Nanobody edits against a Rieske domain-containing protein from Bergeyella cardium

Target sequence, possibly one domain of the protein: MSCFPKQYINFNLDLNFPSYNSLQHAGNWLYIDIDGSGTKGVIIYNKGTEFKIYDRNAPHLCPDENTTLEVIRDSSGFNKIHCKKDNSEWLLETGEPLKNTQVPPKTYRYTFENNILTVYN

Starting nanobody (VHH, 116 residues): QVQLQESGGGLVQAGGSLRLSCVASGRSISGDLMVWFRQAPGKERKFVAAIRGGNTVYAESVKGRFTISRDNAKNTVHLQMNSLKPEDTAVYYCHSNDQARAAEYWGKGTQVTVSS

Co-folded model of the target and the binder:
């Protein structure tokens, strides 16, 4: 079953700005919820080798108030993506499913030039 | 530059055990995120387990049966696989993510075959 919302993704971030500066460093992540970031916004994670840009809509569930993906850090010491609706989990660093799902989060393409991160679908 | 070499794969009966090793060379991997992935024929590569420092995380399908560990003195990561099932049959890959150098590395893989 797929009722994933139709997303329009088109935005850019200047990573020189204080609000986004942390994304220049591997291991850091932010929620981005601005015009062109979709119906629930995105999680942007700097993996070091690339950026991972995850739609905050759960990929395997029809959207509702409890299906917005969140970043959590539990006793494992890892950052995880978590869905409150069914307690599904993914590893933030890779997008790999950990619990209650077999489907990774939806990701988006980007370019990164002159410290400007441009994200699109 | 890191090179990763997996070993320990083979043919085993269901219910059996195997211990995989991933020996790294080129530099210390003690600070890396080390990951085991597996890929069954005709399927996408899937996450199995990861370790960073003393912290571990597992895919639900292997939790309680598999244990990832690291021997920093030998620059080696292990995957102890117990209570093996036919659905565990795959090529198992070792992966290293080095955030400090913004680099990642893959091993060549080792075949695990679990017969019923």
């Amino acid at each position: 079953m797929s009722c994933f919302p139709k997303q329009y993704i088109n935005f850019n971030l200047d990573l020189n700005f204080p609000s986004y500066n942390s994304l220049q460093h591997a291991g850091n992540w932010l929620y981005i919820d601005i015009d062109g970031s979709g119906t629930k916004g995105v999680i942007i994670y700097n993996k070091g080798t690339e950026f991972k840009i995850y739609d905050r809509n759960a990929p395997h569930l029809c959207p509702d108030e409890n299906t917005t993906l969140e970043v959590i850090r539990d006793s494992s010491g890892f950052n995880k993506i978590h869905c409150k609706k069914d307690n599904s989990e993914w590893l933030l660093e890779t997008g790999e499913p950990l619990k209650n799902t077999q489907v990774p989060p939806k990701t988006y393409r980007y370019t990164f030039e002159n410290n400007i991160l441009t994200v699109y679908n | 530059q890191v090179q990763l070499q997996e070993s320990g794969g083979g043919l085993v009966q269901a219910g059996g055990s195997l211990r995989l090793s991933c020996v790294a060379s080129g530099r210390s991997i003690s600070g890396d995120l080390m990951v085991w992935f597996r890929q069954a024929p005709g399927k996408e590569r899937k996450f199995v387990a990861a370790i960073r420092g003393g912290n571990t995380v597992y895919a639900e399908s292997v939790k309680g049966r598999f244990t990832i560990s690291r021997d920093n003195a030998k620059n080696t990561v292990h995957l102890q696989m117990n209570s093996l099932k036919p659905e565990d049959t795959a090529v198992y890959y070792c992966h290293s993510n080095d955030q400090a150098r913004a680099a990642e590395y893959w091993g060549k893989g080792t075949q695990v075959t679990v017969s019923s």

The site combines strand residues of the target, including Tyr45, Phe78 and Leu91, with loop residues around Lys47 to Thr49 and Glu93 to Lys99. The binder's Leu33 in CDR1 and several CDR2 side chains gather around target Phe78, while its framework residues Phe37, Phe47 and Glu60 meet the stretch from Glu96 to Lys99. CDR3 reaches target Tyr45, Glu93 and Lys47 to Thr49. Numbering is sequential along each chain and follows no antibody scheme.

All structures and binding outcomes here are predictions, with no laboratory measurement behind them. Each candidate is built on and compared with the template, the best design so far. Edits always refer to binder residues.

Candidate 1. Val57Gln is expected to reduce affinity sharply. In the template, this CDR2 valine rests against target Phe78 and Leu98; with glutamine, the binder has no reliable placement. A longer side chain with a polar amide probably suits these hydrophobic neighbors poorly. The starting design remains the template.

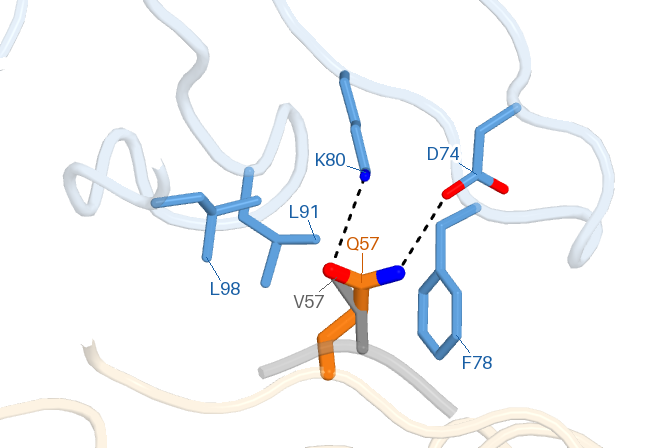
Val57Gln near target Phe78, Leu91 and Leu98, with the old side chain in gray, the new one in orange and target residues in blue. Here and below, any dashes link polar atoms that lie close in one sampled model; the text follows the consensus of the predictions, so the two can differ.

Candidate 2. Leu33Tyr, Ile51Tyr and Asn55Thr together bring a large expected loss of affinity. Leu33 lies against target Phe78 and Glu93, Ile51 only grazes Phe78, and Asn55 meets Ser76 and Phe78. No dependable complex emerges after the edits. The added rings may crowd the region around Phe78, though the individual effects cannot be separated. None is kept.

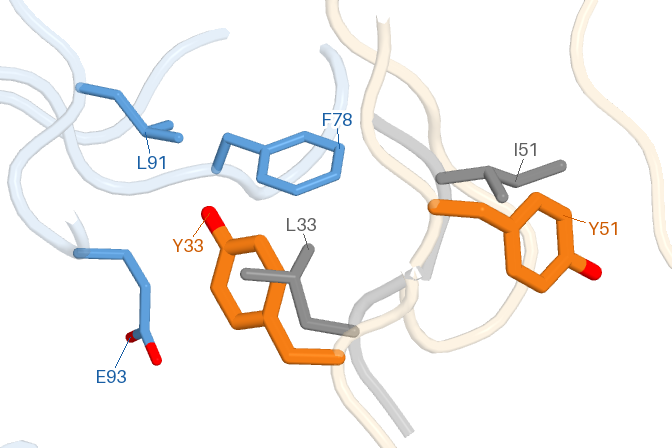
Leu33Tyr and Ile51Tyr with target Phe78, Leu91 and Glu93.

Candidate 3. With Leu33Met, Ala50Asp and Ala102Val, affinity is expected to fall steeply. Leu33 and, more faintly, Ala50 touch target Phe78, while Ala102 in CDR3 sits against Gly48. The variant's position on the target is uncertain. One plausible cause is the cost of burying a carboxylate beside an aromatic ring, but Ala50Asp is not tested alone. The template stands.

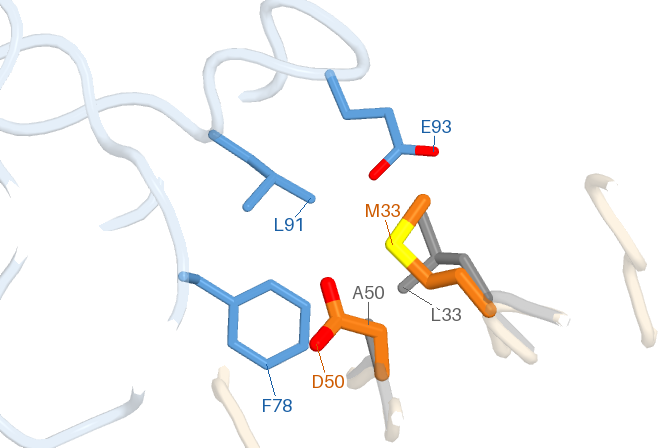
Leu33Met and Ala50Asp near target Phe78, Leu91 and Glu93, with the variant laid onto the earlier design's pose.

Candidate 4. Leu33Met, Asn97Leu and Ala103Ser are expected to enhance affinity. Met33 preserves the contacts with target Phe78 and Glu93. In CDR3, Asn97 only brushed target Lys47 and Glu93, whereas Leu97 settles against Lys47, whose long hydrocarbon stem can suit a nonpolar partner. Ser103, like the alanine, hardly reaches Thr49.

Elsewhere, binder Ala50 closes on Phe78, Asn55 reaches Gly77 and Gln99 gains a hydrogen bond to the Lys47 backbone, while Glu60 loses contact with Lys99. A closer overall fit may explain the gain, with no single edit isolated. This candidate becomes the template.

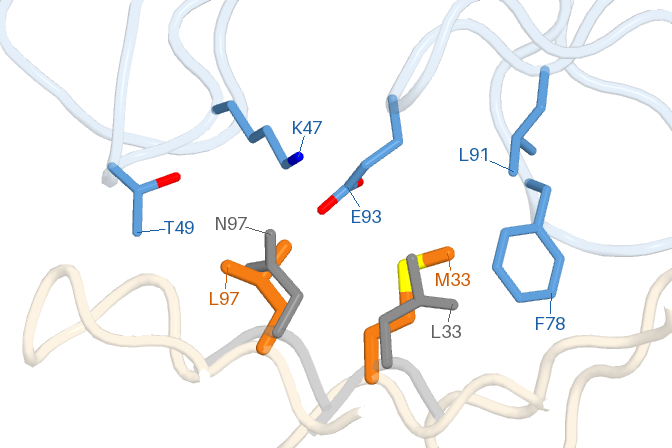
Leu33Met and Asn97Leu with target Lys47, Thr49, Phe78, Leu91 and Glu93.

Candidate 5. The combination of Asn55Asp, Tyr58Phe and Ala102Val is expected to reduce affinity. Asp55 retains the asparagine's contacts with target Ser76, Gly77 and Phe78, and Phe58 skims Leu98 as the tyrosine did. Val102 adds Thr49 to the existing Gly48 contact. These small differences do not explain the decline, and the edits are dropped.

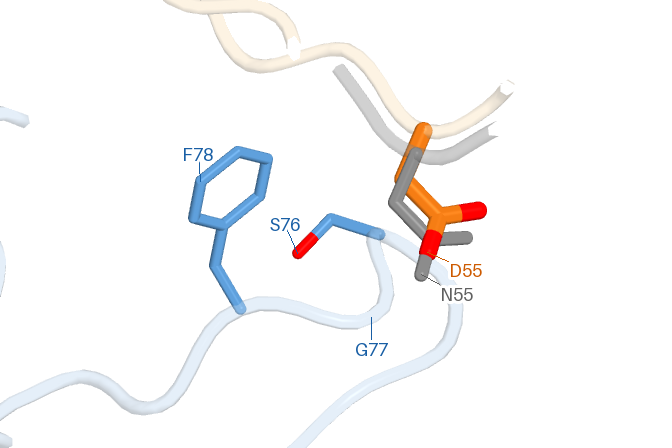
Asn55Asp beside target Ser76, Gly77 and Phe78.

Candidate 6. A marked drop in affinity is expected from Tyr58Leu, Leu97Phe and Glu104Asp. In the template, Tyr58 lightly touches target Leu98, Leu97 leans on Lys47, and Glu104 in CDR3 lies against Thr49 and hydrogen-bonds to it. The variant cannot be placed with confidence. Aspartate keeps the charge but may be too short for that bond, and either of the other edits could contribute. Candidate 4 remains the template.

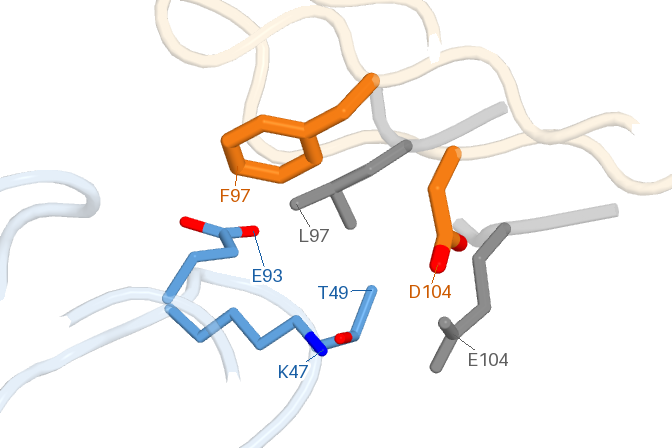
Leu97Phe and Glu104Asp with target Lys47, Thr49 and Glu93.

Candidate 7. Ala50Arg, Ile51Asp and Glu104Gln are expected to reduce affinity greatly. The contacts at stake are those of Ala50 and, marginally, Ile51 with target Phe78, and of Glu104 with Thr49. No trustworthy arrangement replaces them. The edits put charges at two nonpolar CDR2 positions and remove a negative charge near target Lys47, any of which might be costly. All are discarded.

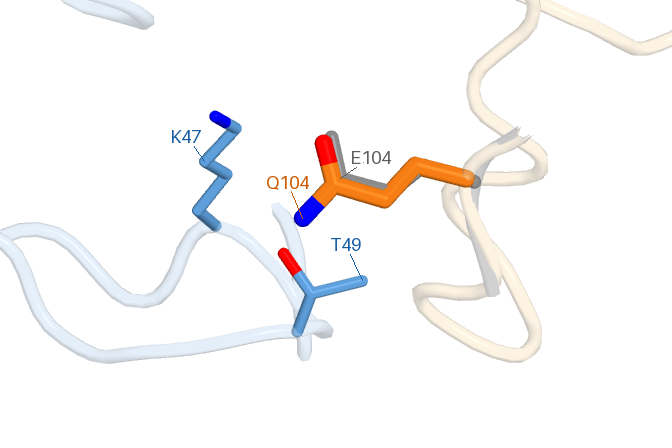
Glu104Gln near target Lys47 and Thr49, with the variant laid onto the earlier design's pose.

Candidate 8. For Ile51Trp, Arg52Phe and Ala102Asn, the expected affinity is much lower. Arg52 in CDR2 both lies against target Phe78 and forms a salt bridge with Glu93; Ile51 grazes Phe78 and Ala102 meets Gly48. The edited binder finds no convincing position. Phenylalanine cannot supply the salt bridge, a likely contributor, although the bulky tryptophan may also disturb the loop. The template is retained.

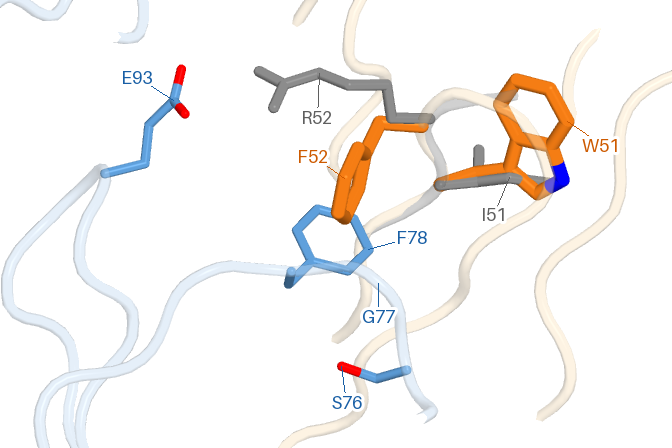
Arg52Phe and Ile51Trp near target Ser76, Gly77, Phe78 and Glu93, with the variant laid onto the earlier design's pose.

Candidate 9. Ala102Tyr is expected to leave affinity about unchanged. The tyrosine keeps the alanine's contact with target Gly48 and extends to Ala26. There appears to be room for a ring here, but the extra contact brings no clear benefit. The edit is not adopted.

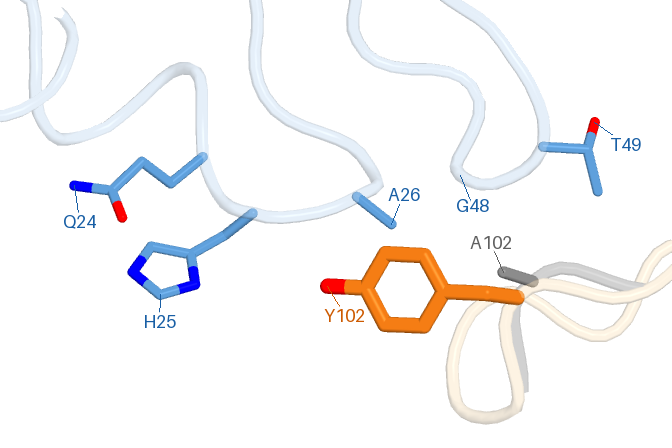
Ala102Tyr with target Gln24, His25, Ala26, Gly48 and Thr49.

Candidate 10. Together, Ala50Phe, Thr56Arg and Tyr58Lys are expected to reduce affinity severely. Ala50 sits directly against target Phe78, whereas Thr56 has only glancing contact with Ser76 and Phe78, and Tyr58 with Leu98. The new complex is poorly defined. A ring may not fit where the alanine's methyl group does, and the added positive charges are another possible cause. Nothing is carried forward.

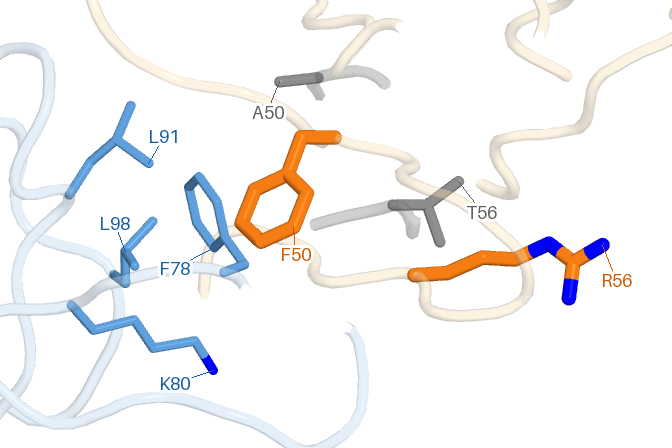
Ala50Phe and Thr56Arg near target Phe78, Lys80, Leu91 and Leu98.

Candidate 11. Expected affinity falls far below the template's with Ile51Thr, Arg52Val and Tyr58Leu. Ile51 and Tyr58 lie at the fringes of target Phe78 and Leu98, respectively, while Arg52 engages both Phe78 and Glu93. Again the binder lacks a reliable placement. Valine has neither arginine's reach nor its charge, so a missing salt bridge is a reasonable, unproven explanation. The template stays.

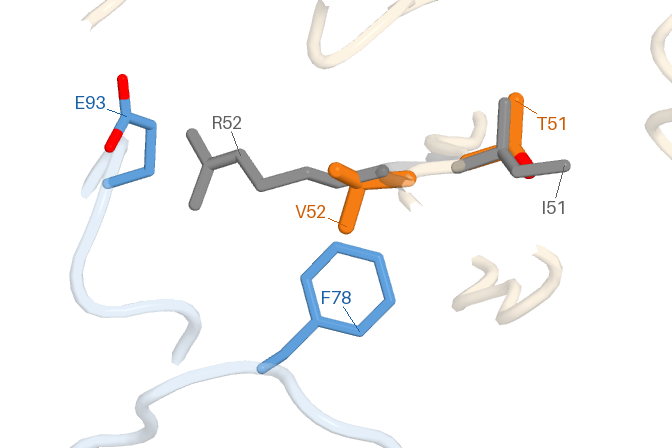
Arg52Val and Ile51Thr with target Phe78 and Glu93.

Candidate 12. Arg52Pro, Leu97Val and Glu104Gly are expected to cost a great deal of affinity. They replace side chains that meet target Phe78 and Glu93, Lys47, and Thr49, respectively, and no credible complex results. Each replacement is shorter, while proline restricts the backbone and glycine loosens it. Several contacts probably suffer at once, and the edits are set aside.

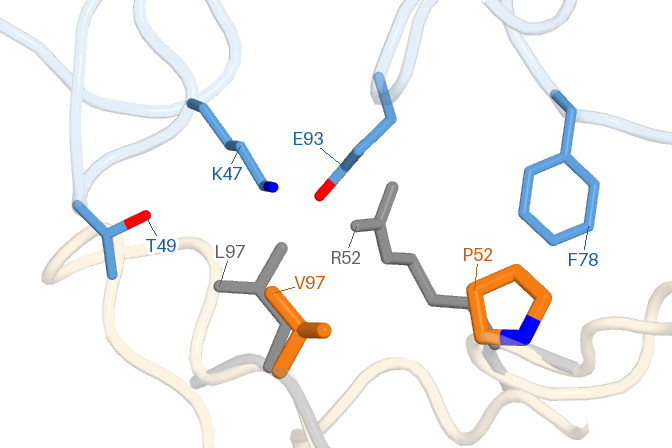
Arg52Pro and Leu97Val near target Lys47, Thr49, Phe78 and Glu93, with the variant laid onto the earlier design's pose.

Candidate 13. Little change in affinity is expected from Ile51Val, Asn55Leu and Ser103Gln. Val51 and Gln103 stay at the margins of target Phe78 and Thr49, like their predecessors. Leu55 keeps Ser76 and Gly77 but loses Phe78, and binder Gln99 gains contact with Lys47. These substitutions seem tolerated, though opposing effects could cancel. Candidate 4 is still the template.

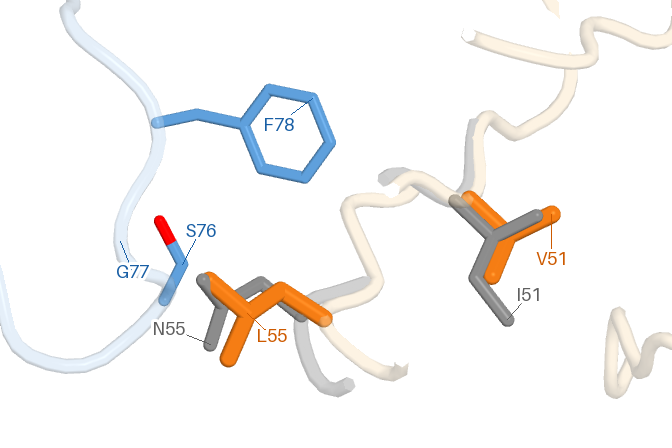
Asn55Leu and Ile51Val beside target Ser76, Gly77 and Phe78.

Candidate 14. Leu97Tyr is expected to reduce affinity. Tyrosine keeps the leucine's contact with target Lys47, adds Glu93 and hydrogen-bonds to the Lys47 backbone. However, binder Gln99 loses its own hydrogen bond to that backbone. The larger residue may displace a useful neighboring interaction, which would explain why more contacts at position 97 do not help. Leucine is kept.

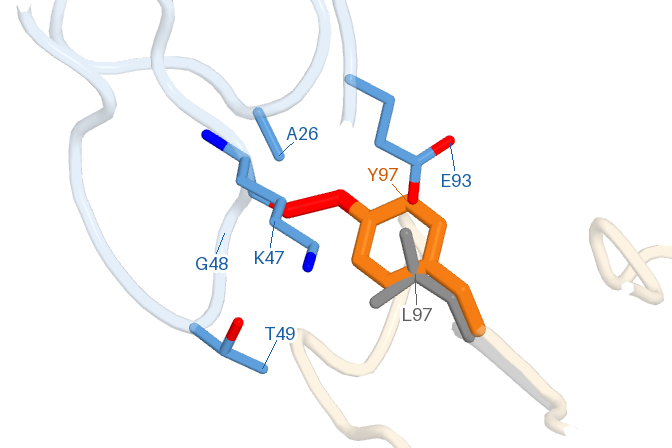
Leu97Tyr with target Ala26, Lys47, Gly48, Thr49 and Glu93.

Candidate 15. With Asn55Asp, Ala59Val and Ala102Tyr, the edits are expected to enhance affinity. Asp55 meets target Ser76 and Phe78 but no longer Gly77, and Tyr102 rests on Gly48 as the alanine did. At the end of CDR2, Val59 makes a firm hydrophobic contact with Leu98, which Ala59 scarcely reached. Binder Phe37 gains contact with target Glu96, and Phe47 gains a backbone hydrogen bond to it, while Glu60 loses a hydrogen bond to the backbone of target Asn100.

Val59 is a plausible contributor, since Ala102Tyr alone was neutral and Asn55Asp appeared in a less favorable candidate, but its effect is not isolated. All three edits enter the template.

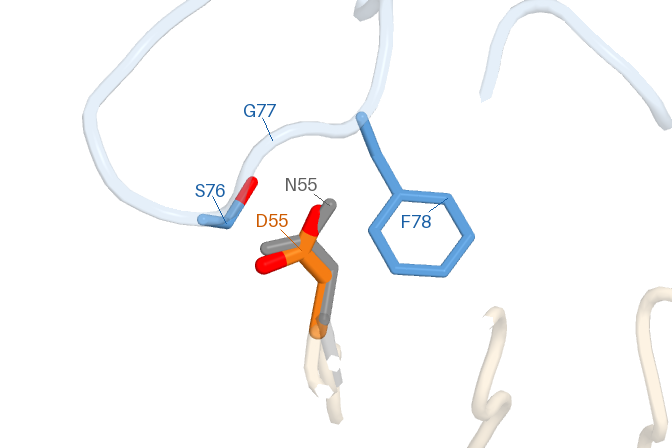
Asn55Asp next to target Ser76, Gly77 and Phe78.

Candidate 16. Ala50Ser is expected to reduce affinity substantially. Alanine lies against target Phe78, whereas serine has no stable target contact and the binder sits in a different orientation. Together with the aspartate, arginine and phenylalanine variants, this single edit suggests that the position needs a side chain both small and nonpolar. Candidate 15 remains the template.

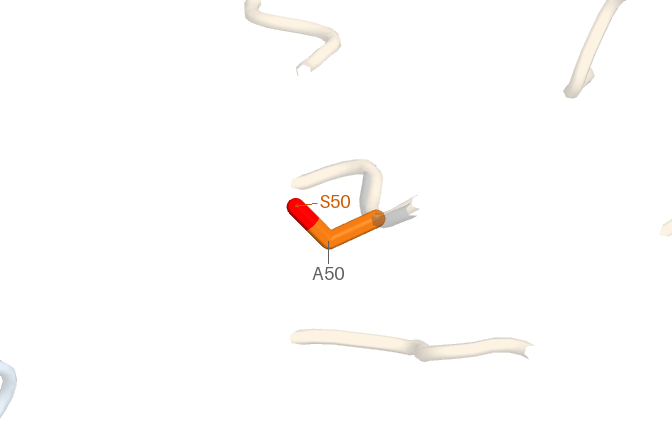
Ala50Ser, with the old binder laid onto the new pose and no target residue close enough to be drawn.

Candidate 17. Ala100Thr is expected to enhance affinity. Neither alanine nor threonine at this CDR3 position touches the target consistently, so the contacts do not explain the gain. The branched side chain might influence the loop's shape, but that is conjecture. Thr100 joins the template.

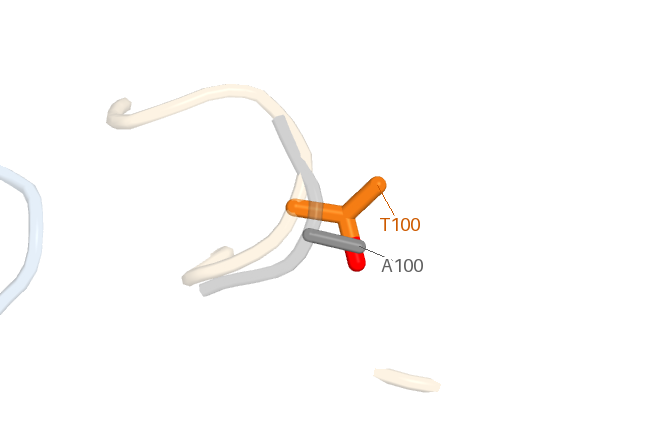
Ala100Thr, with no target residue close enough to be drawn.

Candidate 18. Lower affinity is expected with Val59Ile. Isoleucine still meets target Leu98, but binder Phe37 loses its contact with Glu96 and Phe47 loses its backbone hydrogen bond to the same residue. The extra carbon may hold the framework slightly away from this loop. Valine stays.

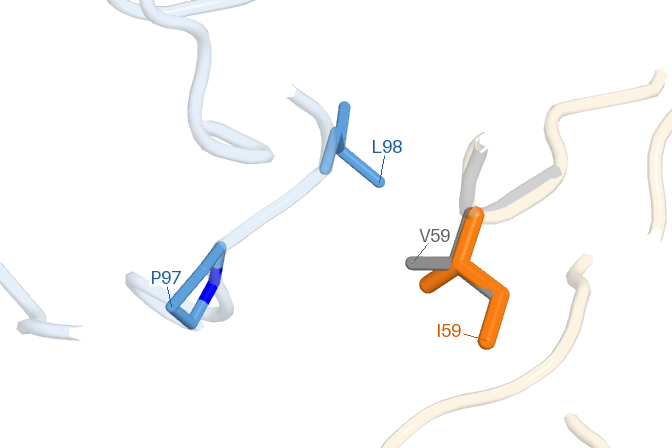
Val59Ile beside target Pro97 and Leu98.

Candidate 17 is the best design overall, with a confidently modelled interface and an expected affinity far above that of the starting nanobody. It carries Leu33Met, Asn55Asp, Ala59Val, Asn97Leu, Ala100Thr, Ala102Tyr and Ala103Ser.

Final sequence: QVQLQESGGGLVQAGGSLRLSCVASGRSISGDMMVWFRQAPGKERKFVAAIRGGDTVYVESVKGRFTISRDNAKNTVHLQMNSLKPEDTAVYYCHSLDQTRYSEYWGKGTQVTVSS

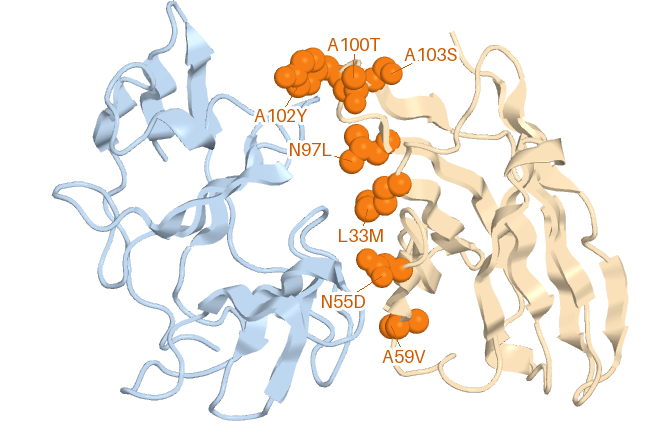
The whole final complex, with the target in pale blue, the binder in pale orange and side chains that differ from the start as orange spheres.

The predictions favor a close, largely nonpolar fit around target Phe78 and Leu98. Binder Ala50 and Val57 have the clearest support, since a polar replacement of either is enough to cause a large predicted loss. Met33 also lines Phe78, and Arg52 combines contact with that ring and a salt bridge to Glu93. At position 59, valine seems large enough to reach Leu98 yet small enough to leave binder Phe37 and Phe47 against Glu96, while Glu60 makes a backbone hydrogen bond to Leu98.

In CDR3, the favored arrangement places aliphatic Leu97 against target Lys47 and lets Gln99 hydrogen-bond to Tyr45 and the Lys47 backbone. Glu104 forms a salt bridge with Lys47 and a hydrogen bond with Thr49, despite lying near the like-charged Glu50. Threonine is preferred to alanine at binder position 100 for reasons that remain unclear, and positions 55, 102 and 103 appear more permissive.

The predictions argue against polarity or bulk at binder position 50, glutamine at 57, isoleucine at 59 and tyrosine at 97. Replacing Arg52, Tyr58 or Glu104, or putting an aromatic or polar residue at 51, also looks unfavorable, though that evidence comes only from combined edits.